# Designing an antibody Fv against Thermosipho ZapA

The target is the cell division protein ZapA from Thermosipho, of which the sequence used here may be one domain.

Target: MIKKRFNINGRNYIVESDSDEKILDYIEKRIKELNEKYEELSSTDERFLVMLCELIEREYYLTEKINEILKRLNDLEERSLEDRSI

Starting Fv: VH: EVQLLESGGGLEQPGGSLRLSCVVSGFDFSLSSMNWVRQAPGKGLEWVAIIGPTISYTYHADSVKGRFTISRDDSKNTLFLQMNNLRAEDTAVYYCTTGRLGPGFDHMEFWGQGTLVTVSS VL: DIVMTQSPLSLPVSPGEPASISCRSTQSLERVDGNKLDWYLQKPGQSPQLLIYLASNRASGVPDRFSGSGSGTYFTLKISRVEAEDFGVYYCVQHKLIRHTFGQGTKLEIK

Predicted structure:
């Protein structure tokens, strides 16, 4: 069980997790980066909302890119199987 | 092909208003931030404002804060800049910009041709 | 506020010679997903065009003679052999913070 301390908009949050420490360190660094990016939003709720929306928007974008790659790979596999058919 | 087309520039008097538009084609900008950047005659580039994608938080340069308002209409692929209480120092070519790297990357990959705003007595 | 400082402000060069332009920031531009520093070229009478993004990645259609390097607070754009179409004003810009800031520009001009 690992404990991490996150500082967001001047507040400290303690999170306990049994996750890999590399993943927790990455999360800590990303939260710090987003908090700094949006430092002019003084409302904690607005800052959290904007930070969360950026992450979810990025997730959606990456999911769409992955789906495009998978479709392309499936199309190439289908062509390869058709070319080898008798 | 991605194209950005600015319009709405012109000659105005100090204290007047203009509304700039930027229509984007060949690119779905719904997950991209959008910027206005200006260039006064013979001068360098100056960032003016940015608007985020889905939660449309806006940020403006101090030189225009309270006078200019950035907005977007994703259903029309259009970015706007409402310019109120114009000053002579607002005289510039205004460019709109966006990028393809997606959320979290607010880089300015695509630029329009610019629209000239002239503010003089 | 992140201030971006370019050097030199004017760079006379003959076609075929190399060119090097630097950009310094008052804060580190480094993030987990790259350095938030881009390079642009504005040719006479044209809009700016992206050359290098995230310090070192060439934008689509940009020739191999352009390269970007650096991290943190110091960045360099290099042109291995300047061609006639490369003359114009070069800008660096940071987008680490939501407020973008440009360098003052470097004019690459014929010697």
């Amino acid at each position: 069980m690992i404990k991490k301390r996150f500082n967001i908009n001047g507040r400290n949050y303690i999170v306990e997790s049994d996750s890999d420490e590399k993943i927790l360190d990455y999360i800590e660094k990303r939260i710090k980066e987003l908090n700094e990016k949006y430092e002019e939003l003084s409302s904690t709720d607005e800052r959290f909302l904007v930070m969360l929306c950026e992450l979810i928007e990025r997730e959606y974008y990456l999911t769409e890119k992955i789906n495009e790659i998978l479709k392309r790979l499936n199309d190439l596999e289908e062509r390869s199987l058709e070319d080898r058919s008798i | 092909e991605v194209q950005l087309l600015e319009s709405g520039g012109g000659l105005e008097q100090p204290g007047g208003s203009l509304r700039l538009s930027c229509v984007v084609s060949g690119f779905d900008f719904s997950l991209s931030s959008m910027n206005w950047v200006r260039q006064a005659p013979g001068k360098g580039l100056e960032w003016v404002a940015i608007i985020g994608p889905t939660i449309s938080y806006t940020y403006h340069a101090d030189s225009v804060k309270g006078r200019f308002t950035i907005s977007r209409d994703d259903s029309k692929n259009t970015l706007f800049l409402q310019m109120n209480n114009l000053r002579a120092e607002d005289t510039a070519v205004y460019y709109c910009t966006t990028g393809r790297l997606g959320p979290g990357f607010d880089h300015m990959e695509f630029w329009g041709q610019g629209t000239l705003v002239t503010v003089s007595s | 506020d992140i201030v971006m400082t370019q050097s030199p402000l004017s760079l006379p060069v003959s076609p075929g010679e190399p060119a090097s332009i630097s950009c310094r920031s008052t804060q580190s531009l480094e993030r987990v997903d790259g350095n938030k520093l881009d390079w642009y070229l504005q040719k006479p009478g044209q809009s700016p065009q992206l050359l290098i993004y995230l310090a070192s990645n060439r934008a689509s259609g940009v020739p191999d003679r352009f390269s970007g390097s650096g991290s943190g607070t110091y960045f360099t754009l290099k042109i291995s052999r300047v061609e006639a179409e490369d003359f114009g004003v070069y800008y660096c810009v940071q987008h680490k913070l939501i407020r973008h800031t440009f360098g003052q520009g470097t004019k690459l001009e014929i010697k």

Binder residues carry the prefix H: (heavy chain) or L: (light chain), and target residues have none. Numbering is sequential along each chain and follows no antibody scheme.

The site is mostly helical, with a loop at Glu39 to Leu41. Glutamates such as Glu33, Glu36, Glu40 and Glu57 lie among the basic Arg30, Lys37 and Arg58, while Tyr38, Leu41, Val50, Cys53, Tyr60 and Tyr61 offer nonpolar surface. Initially the light chain covers residues from Tyr26 to Glu40, and the heavy chain those from Lys37 to Tyr61.

All structures and effects of replacements are inferred by computation, not measured.

## Design 1: H:T54S and L:R31S

The H:T54S, L:R31S variant is predicted to bind better than the starting Fv. In CDR-L1, L:Ser31 gives up the arginine's salt bridge to Glu36 and hydrogen-bonds to Glu33, while nearby L:Asp33 gains a salt bridge to Arg30. In CDR-H2, H:Ser54 loses the threonine's hydrogen bonds to Glu57. The new light-chain contacts may outweigh these losses and some new proximity between like charges, but neither replacement can be credited alone. Both are carried forward.

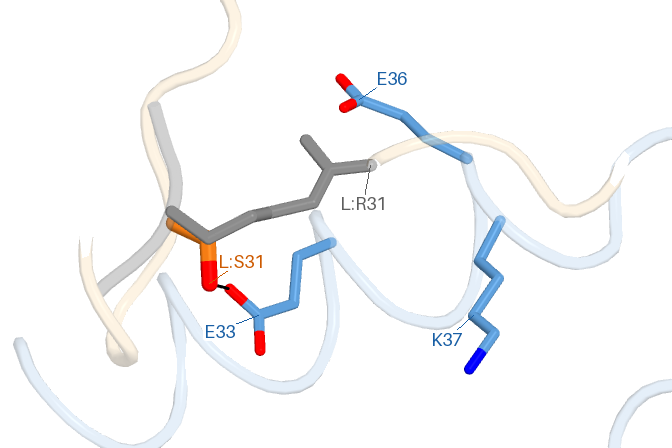
L:R31S near Glu33, Glu36 and Lys37, with the old side chain gray, the new one orange and target residues blue. Here and below, any dashes link polar atoms that lie close in one sampled model; only those that persist from model to model count as bonds in the text.

## Design 2: H:G104F, L:L97Y and L:R99K

Under H:G104F, L:L97Y and L:R99K, the predicted interface becomes far weaker than in the best design so far. Beforehand, H:Gly104 in CDR-H3 grazes Lys37, Glu54 and Arg58, while in CDR-L3, L:Leu97 rests on Glu36 and L:Arg99 pairs with Glu40. The variant cannot be placed reliably, so no new contacts explain the loss. A phenyl ring may not fit where glycine sits.

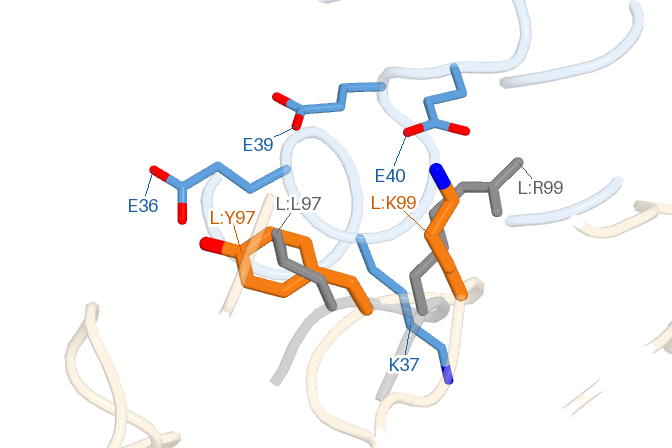
L:L97Y and L:R99K near Glu36, Lys37, Glu39 and Glu40.

## Design 3: H:G104R and L:I98T

Predicted binding with H:G104R and L:I98T worsens sharply. The replacements remove the CDR-L3 isoleucine that lies against Lys37 and again put a large side chain at H:104. No dependable pose emerges, although the recurrence suggests that CDR-H3 needs glycine's small size or flexibility.

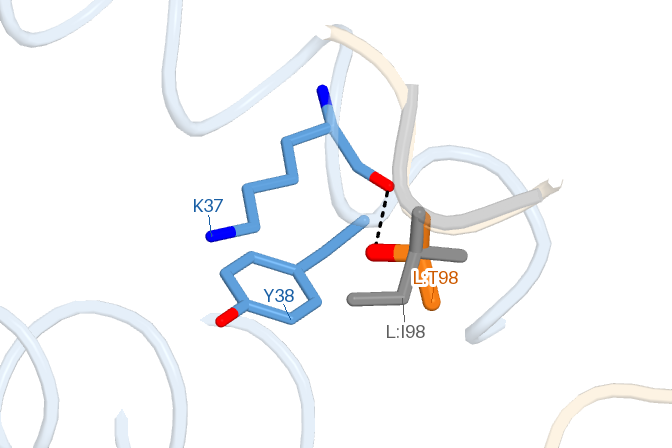
L:I98T beside Lys37 and Tyr38.

## Design 4: H:P103R and L:D33E

The computed affinity of the H:P103R, L:D33E variant appears far lower. H:Pro103 in CDR-H3 nestles against Glu57, Arg58 and Tyr61, whereas the arginine finds no stable contact. L:Glu33 retains the aspartate's salt bridges to Arg30 and Arg58, making the lost proline the likelier cause.

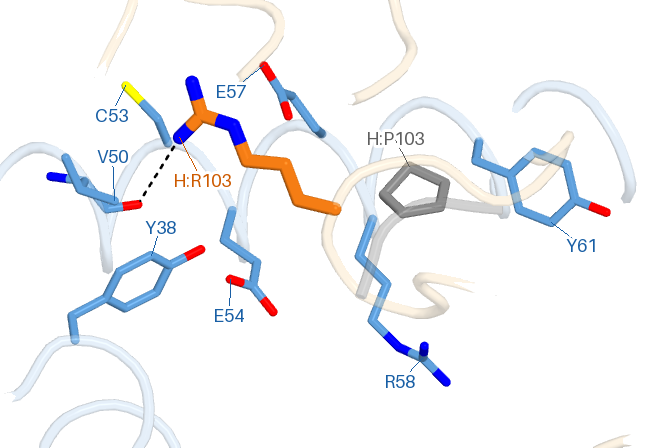
H:P103R with Glu54, Glu57, Arg58 and Tyr61.

## Design 5: H:L31M and H:G104D

With H:L31M and H:G104D in place, the Fv is expected to bind worse. In CDR-H1, the leucine's packing against Tyr60 and Tyr61 gives way to a methionine contact with Glu57. H:Asp104 only brushes Arg58 and forms no salt bridge. Either the lost nonpolar packing or the loss of glycine could be responsible.

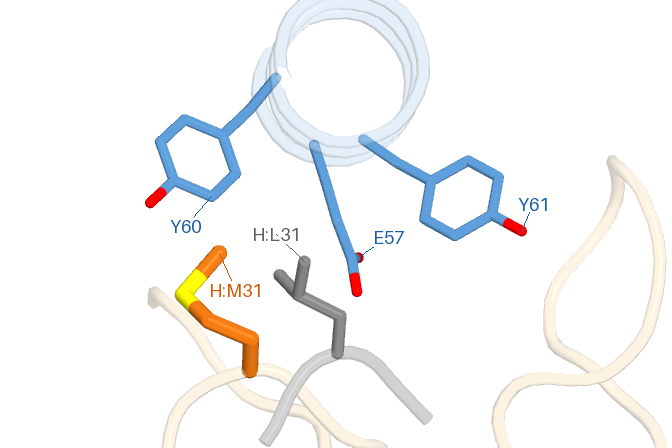
H:L31M near Glu57, Tyr60 and Tyr61.

## Design 6: H:P103Y and L:I98T

The pair H:P103Y and L:I98T is predicted to be detrimental. H:Tyr103 lies against Val50, Cys53 and Glu54 instead of the proline's patch, with a backbone hydrogen bond to Glu57. L:Thr98 hydrogen-bonds to the Lys37 backbone. Meanwhile H:Leu31 leaves Tyr60 and Tyr61, and H:Ile55 leaves Cys53, suggesting that the new contacts come at the expense of more useful packing.

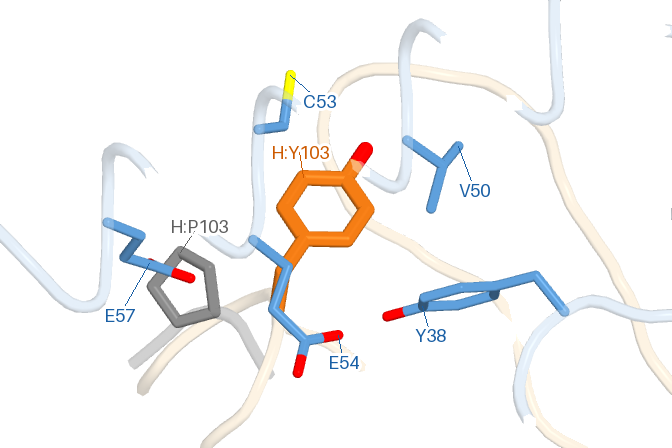
H:P103Y near Val50, Cys53, Glu54 and Glu57, with the old binder laid onto the new pose.

## Design 7: H:S54F

The H:S54F variant is predicted to bind worse. Serine scarcely reaches Glu57, whereas phenylalanine contacts both Cys53 and Glu57, but H:Leu31 loses Tyr61. The ring may be a poor neighbour for the carboxylate, or its bulk may shift the heavy chain.

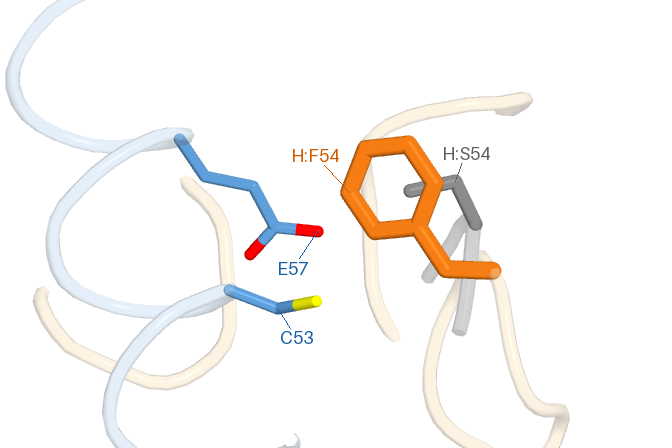
H:S54F beside Cys53 and Glu57, with the old binder laid onto the new pose.

## Design 8: H:Y59I, H:G102D and H:F105T

Under H:Y59I, H:G102D and H:F105T, the modelled interface becomes neither stronger nor weaker. H:Ile59 in CDR-H2 keeps Glu40 and adds Leu41, H:Asp102 hydrogen-bonds to Tyr61, and framework H:Lys65 pairs with Glu40. However, H:Thr105 lacks the phenylalanine's faint contact with Arg58, and H:Leu31 loses Tyr61. Gains and losses apparently cancel, and the replacements are not kept.

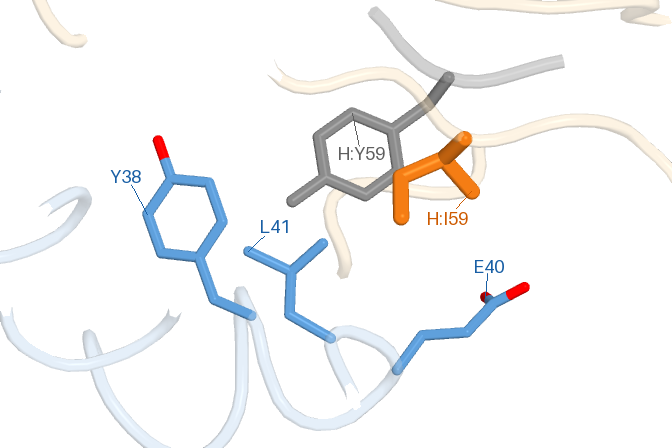
H:Y59I near Tyr38, Glu40 and Leu41.

## Design 9: L:K96R, L:I98P and L:H100P

Predicted binding with L:K96R, L:I98P and L:H100P holds. L:Arg96 preserves the salt bridge to Glu36 and also touches Glu33, L:Pro98 rests on Lys37 as isoleucine does, and neither residue at L:100 engages the target steadily. CDR-L3 thus keeps its main interactions, which probably explains the tolerance. Design 1 remains the best design so far.

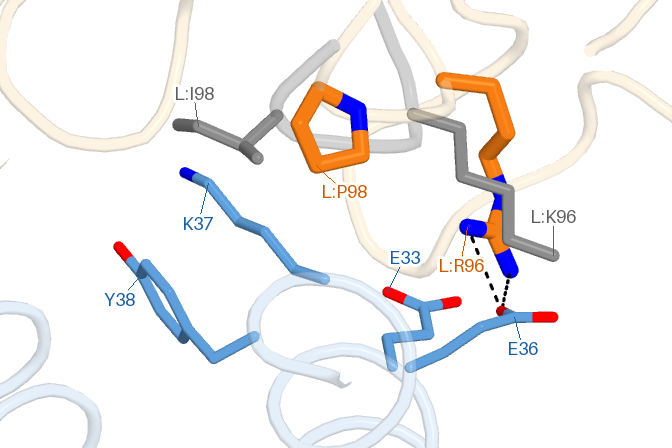
L:K96R and L:I98P with Glu33, Glu36, Lys37 and Tyr38.

## Design 10: H:Y57L and L:L97Y

The computed affinity of the H:Y57L, L:L97Y variant seems about the same. In CDR-H2, H:Leu57 trades a marginal contact with Tyr38 for packing against Val50, and L:Tyr97 takes over the leucine's contact with Glu36. These modest exchanges are not carried forward.

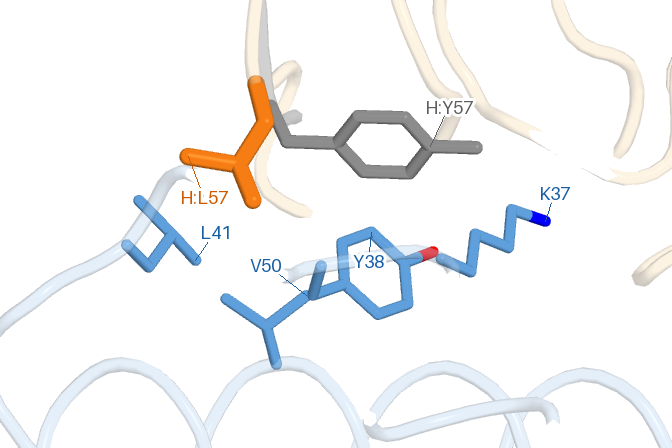
H:Y57L near Tyr38, Leu41 and Val50.

## Design 11: H:R100P and L:S31R

With H:R100P and L:S31R in place, the Fv is expected to bind worse. The restored L:Arg31 regains its salt bridge to Glu36 in place of the hydrogen bond to Glu33. H:Pro100 loses only a slight contact with Tyr61, but H:Pro103 also comes away from Arg58 and Tyr61. An extra proline may distort CDR-H3, although the two effects cannot be separated.

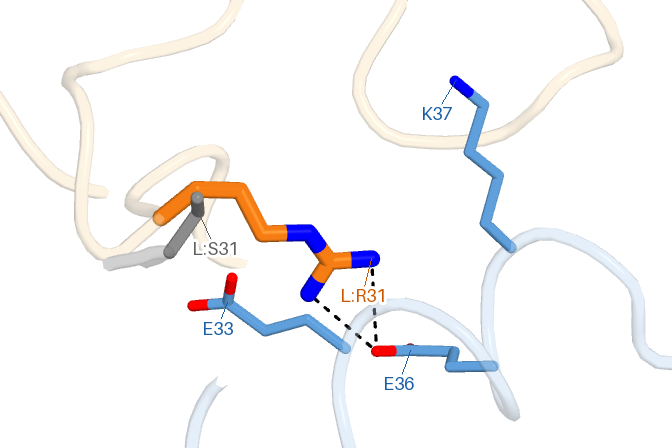
L:S31R near Glu33, Glu36 and Lys37.

## Design 12: L:R99K

L:R99K is predicted to be inconsequential and is not kept. Lysine maintains both the packing and the salt bridge with Glu40, although L:Leu97 loses Glu36. Either cation appears adequate, so this replacement alone is unlikely to explain Design 2.

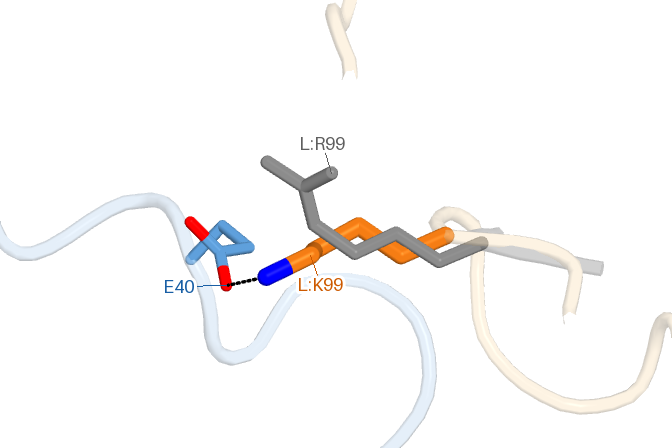
L:R99K beside Glu40.

## Design 13: H:S54E and L:S31E

The H:S54E, L:S31E variant is predicted to bind worse. Each neutral serine becomes an acid facing another acid: H:Glu54 approaches Glu57, and L:Glu31 approaches Glu33, losing the hydrogen bond there. Repulsion is a plausible cause, and the packing of H:Leu31 against Tyr60 and Tyr61 and of H:Ile55 against Cys53 also disappears.

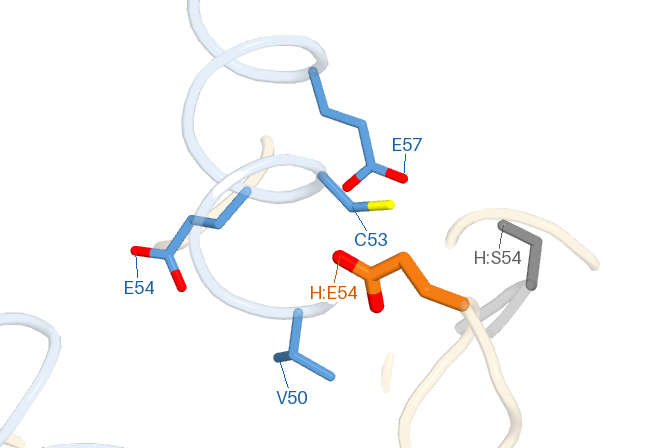
H:S54E near Cys53, Glu54 and Glu57, with the old binder laid onto the new pose.

## Design 14: H:P103R

Under H:P103R alone, the predicted interface becomes far weaker. Here the arginine lies along Glu54 and Glu57 and makes backbone hydrogen bonds to Lys37 and Glu57, but the proline's contacts with Arg58 and Tyr61 vanish. H:Leu31, L:Val32 and L:Ile98 also lose packing. Together with Designs 4 and 6, this suggests that proline's compact, rigid ring matters more than added polar contacts.

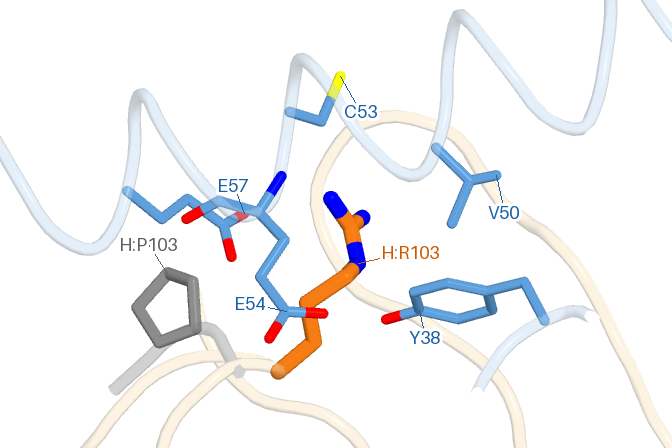
H:P103R near Tyr38, Glu54 and Glu57, with the old binder laid onto the new pose.

## Design 15: H:G52R

Predicted binding with H:G52R improves. Glycine at this CDR-H2 position has no lasting contact, whereas arginine hydrogen-bonds to Tyr38, lies against Tyr38 and Val50, and forms a salt bridge with Glu57. H:Tyr57 also gains Leu41. Arginine apparently fills unused space, its aliphatic stem suiting the nonpolar surface and its charged tip the glutamate. The replacement is carried forward.

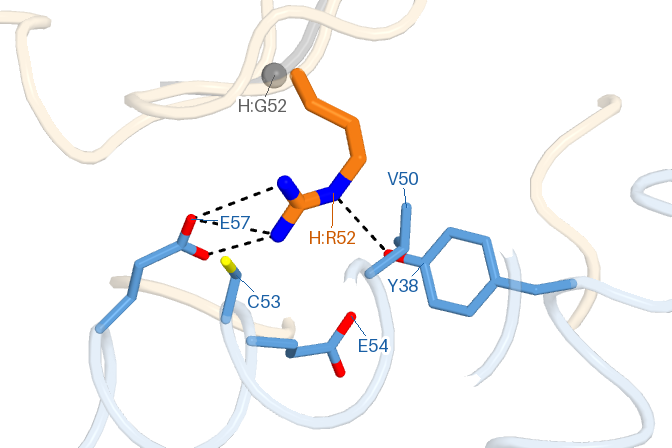
H:G52R with Tyr38, Val50 and Glu57.

## Design 16: H:Y57H and L:N57I

The computed affinity of the H:Y57H, L:N57I variant seems to match that of the best design so far. Histidine keeps the tyrosine's contact with Val50 but not Leu41, and L:57 in CDR-L2 has no consistent contact in either form. L:Ser31 loses its hydrogen bond to Glu33 at no evident cost. Neither replacement is kept.

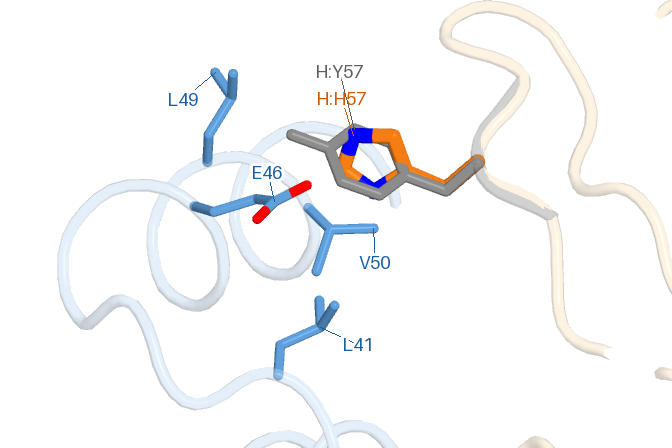
H:Y57H near Leu41, Glu46, Leu49 and Val50.

## Design 17: H:Y59F, L:V32L and L:L97Y

With H:Y59F, L:V32L and L:L97Y in place, the Fv is expected to bind better. H:Phe59 retains Tyr38 and exchanges Glu40 for Leu41, a suitable partner for a ring without a hydroxyl. L:Leu32 keeps the valine's contacts with Tyr26, Lys29, Arg30 and Glu33, perhaps filling that surface more fully. L:Tyr97 stays on Glu36. Better nonpolar fit may underlie the gain, but no single replacement is isolated. All three are carried forward.

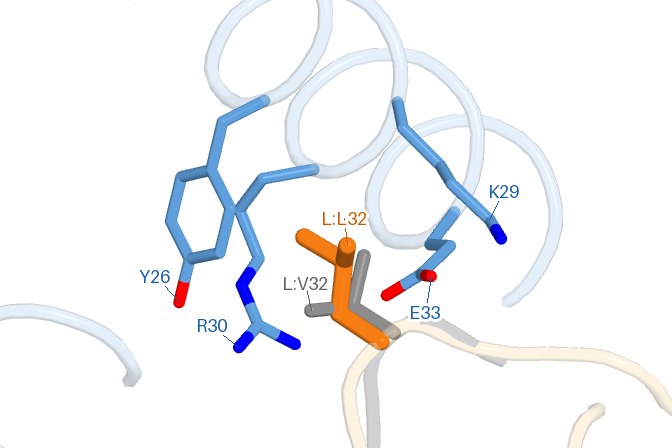
L:V32L with Tyr26, Lys29, Arg30 and Glu33.

## Design 18: H:P53I, L:S31P and L:Y97F

The combination of H:P53I, L:S31P and L:Y97F is predicted to be detrimental. H:Ile53 meets Glu57 more closely than proline does, L:Pro31 stays against Glu33, and L:Phe97 reaches Glu39 as well as Glu36. Although H:Tyr57 loses Glu46, the contacts do not clearly explain the decline. Removing one proline and introducing another may alter loop shape.

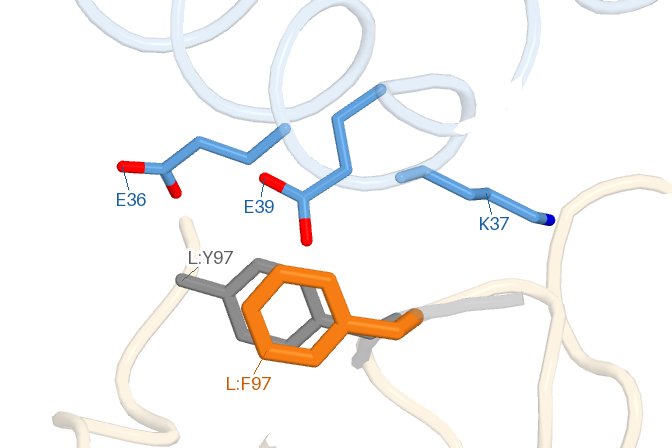
L:Y97F near Glu36, Lys37 and Glu39.

## The final design

Design 17 is the best overall, carrying H:G52R, H:T54S, H:Y59F, L:R31S, L:V32L and L:L97Y. It is predicted to bind far better than the starting Fv, and its interface is modelled with moderate confidence.

Final Fv: VH: EVQLLESGGGLEQPGGSLRLSCVVSGFDFSLSSMNWVRQAPGKGLEWVAIIRPSISYTFHADSVKGRFTISRDDSKNTLFLQMNNLRAEDTAVYYCTTGRLGPGFDHMEFWGQGTLVTVSS VL: DIVMTQSPLSLPVSPGEPASISCRSTQSLESLDGNKLDWYLQKPGQSPQLLIYLASNRASGVPDRFSGSGSGTYFTLKISRVEAEDFGVYYCVQHKYIRHTFGQGTKLEIK

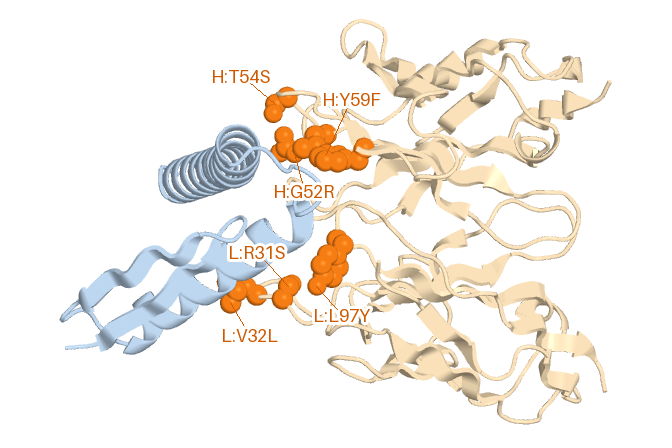
The final complex, with the target pale blue, the binder pale orange and side chains that differ from the start as orange spheres.

## What ZapA wants from a binder

On the heavy chain, the predictions favor arginine at H:52, the only gain traced to a single replacement, reaching Tyr38, Val50 and Glu57. They also favor proline at H:103 against Glu57, Arg58 and Tyr61, followed by glycine at H:104. Nonpolar side chains complete this surface: H:Leu31 on Tyr60 and Tyr61, H:Ile55 on Cys53, and H:Phe59 on Tyr38 and Leu41. A small polar residue suits H:54, where serine hydrogen-bonds to Glu57 in the final model.

On the light chain, they favor serine at L:31 and an aliphatic residue at L:32 against the helix from Tyr26 to Glu33. Complementary charges pair L:Asp33 with Arg30 and Arg58, L:Lys96 with Glu36, L:Arg99 and H:Lys65 with Glu40, and H:Asp106 with Lys37. Either lysine or arginine appears to serve at L:96 and L:99, and H:57 tolerates several side chains.

The predictions disfavor arginine at H:103 and phenylalanine at H:54. On the evidence of combined replacements, they also disfavor replacing H:Gly104 or placing acids at H:54 and L:31, opposite Glu57 and Glu33. New contacts tend not to help when they displace the packing of H:Leu31 and H:Pro103 around Tyr61.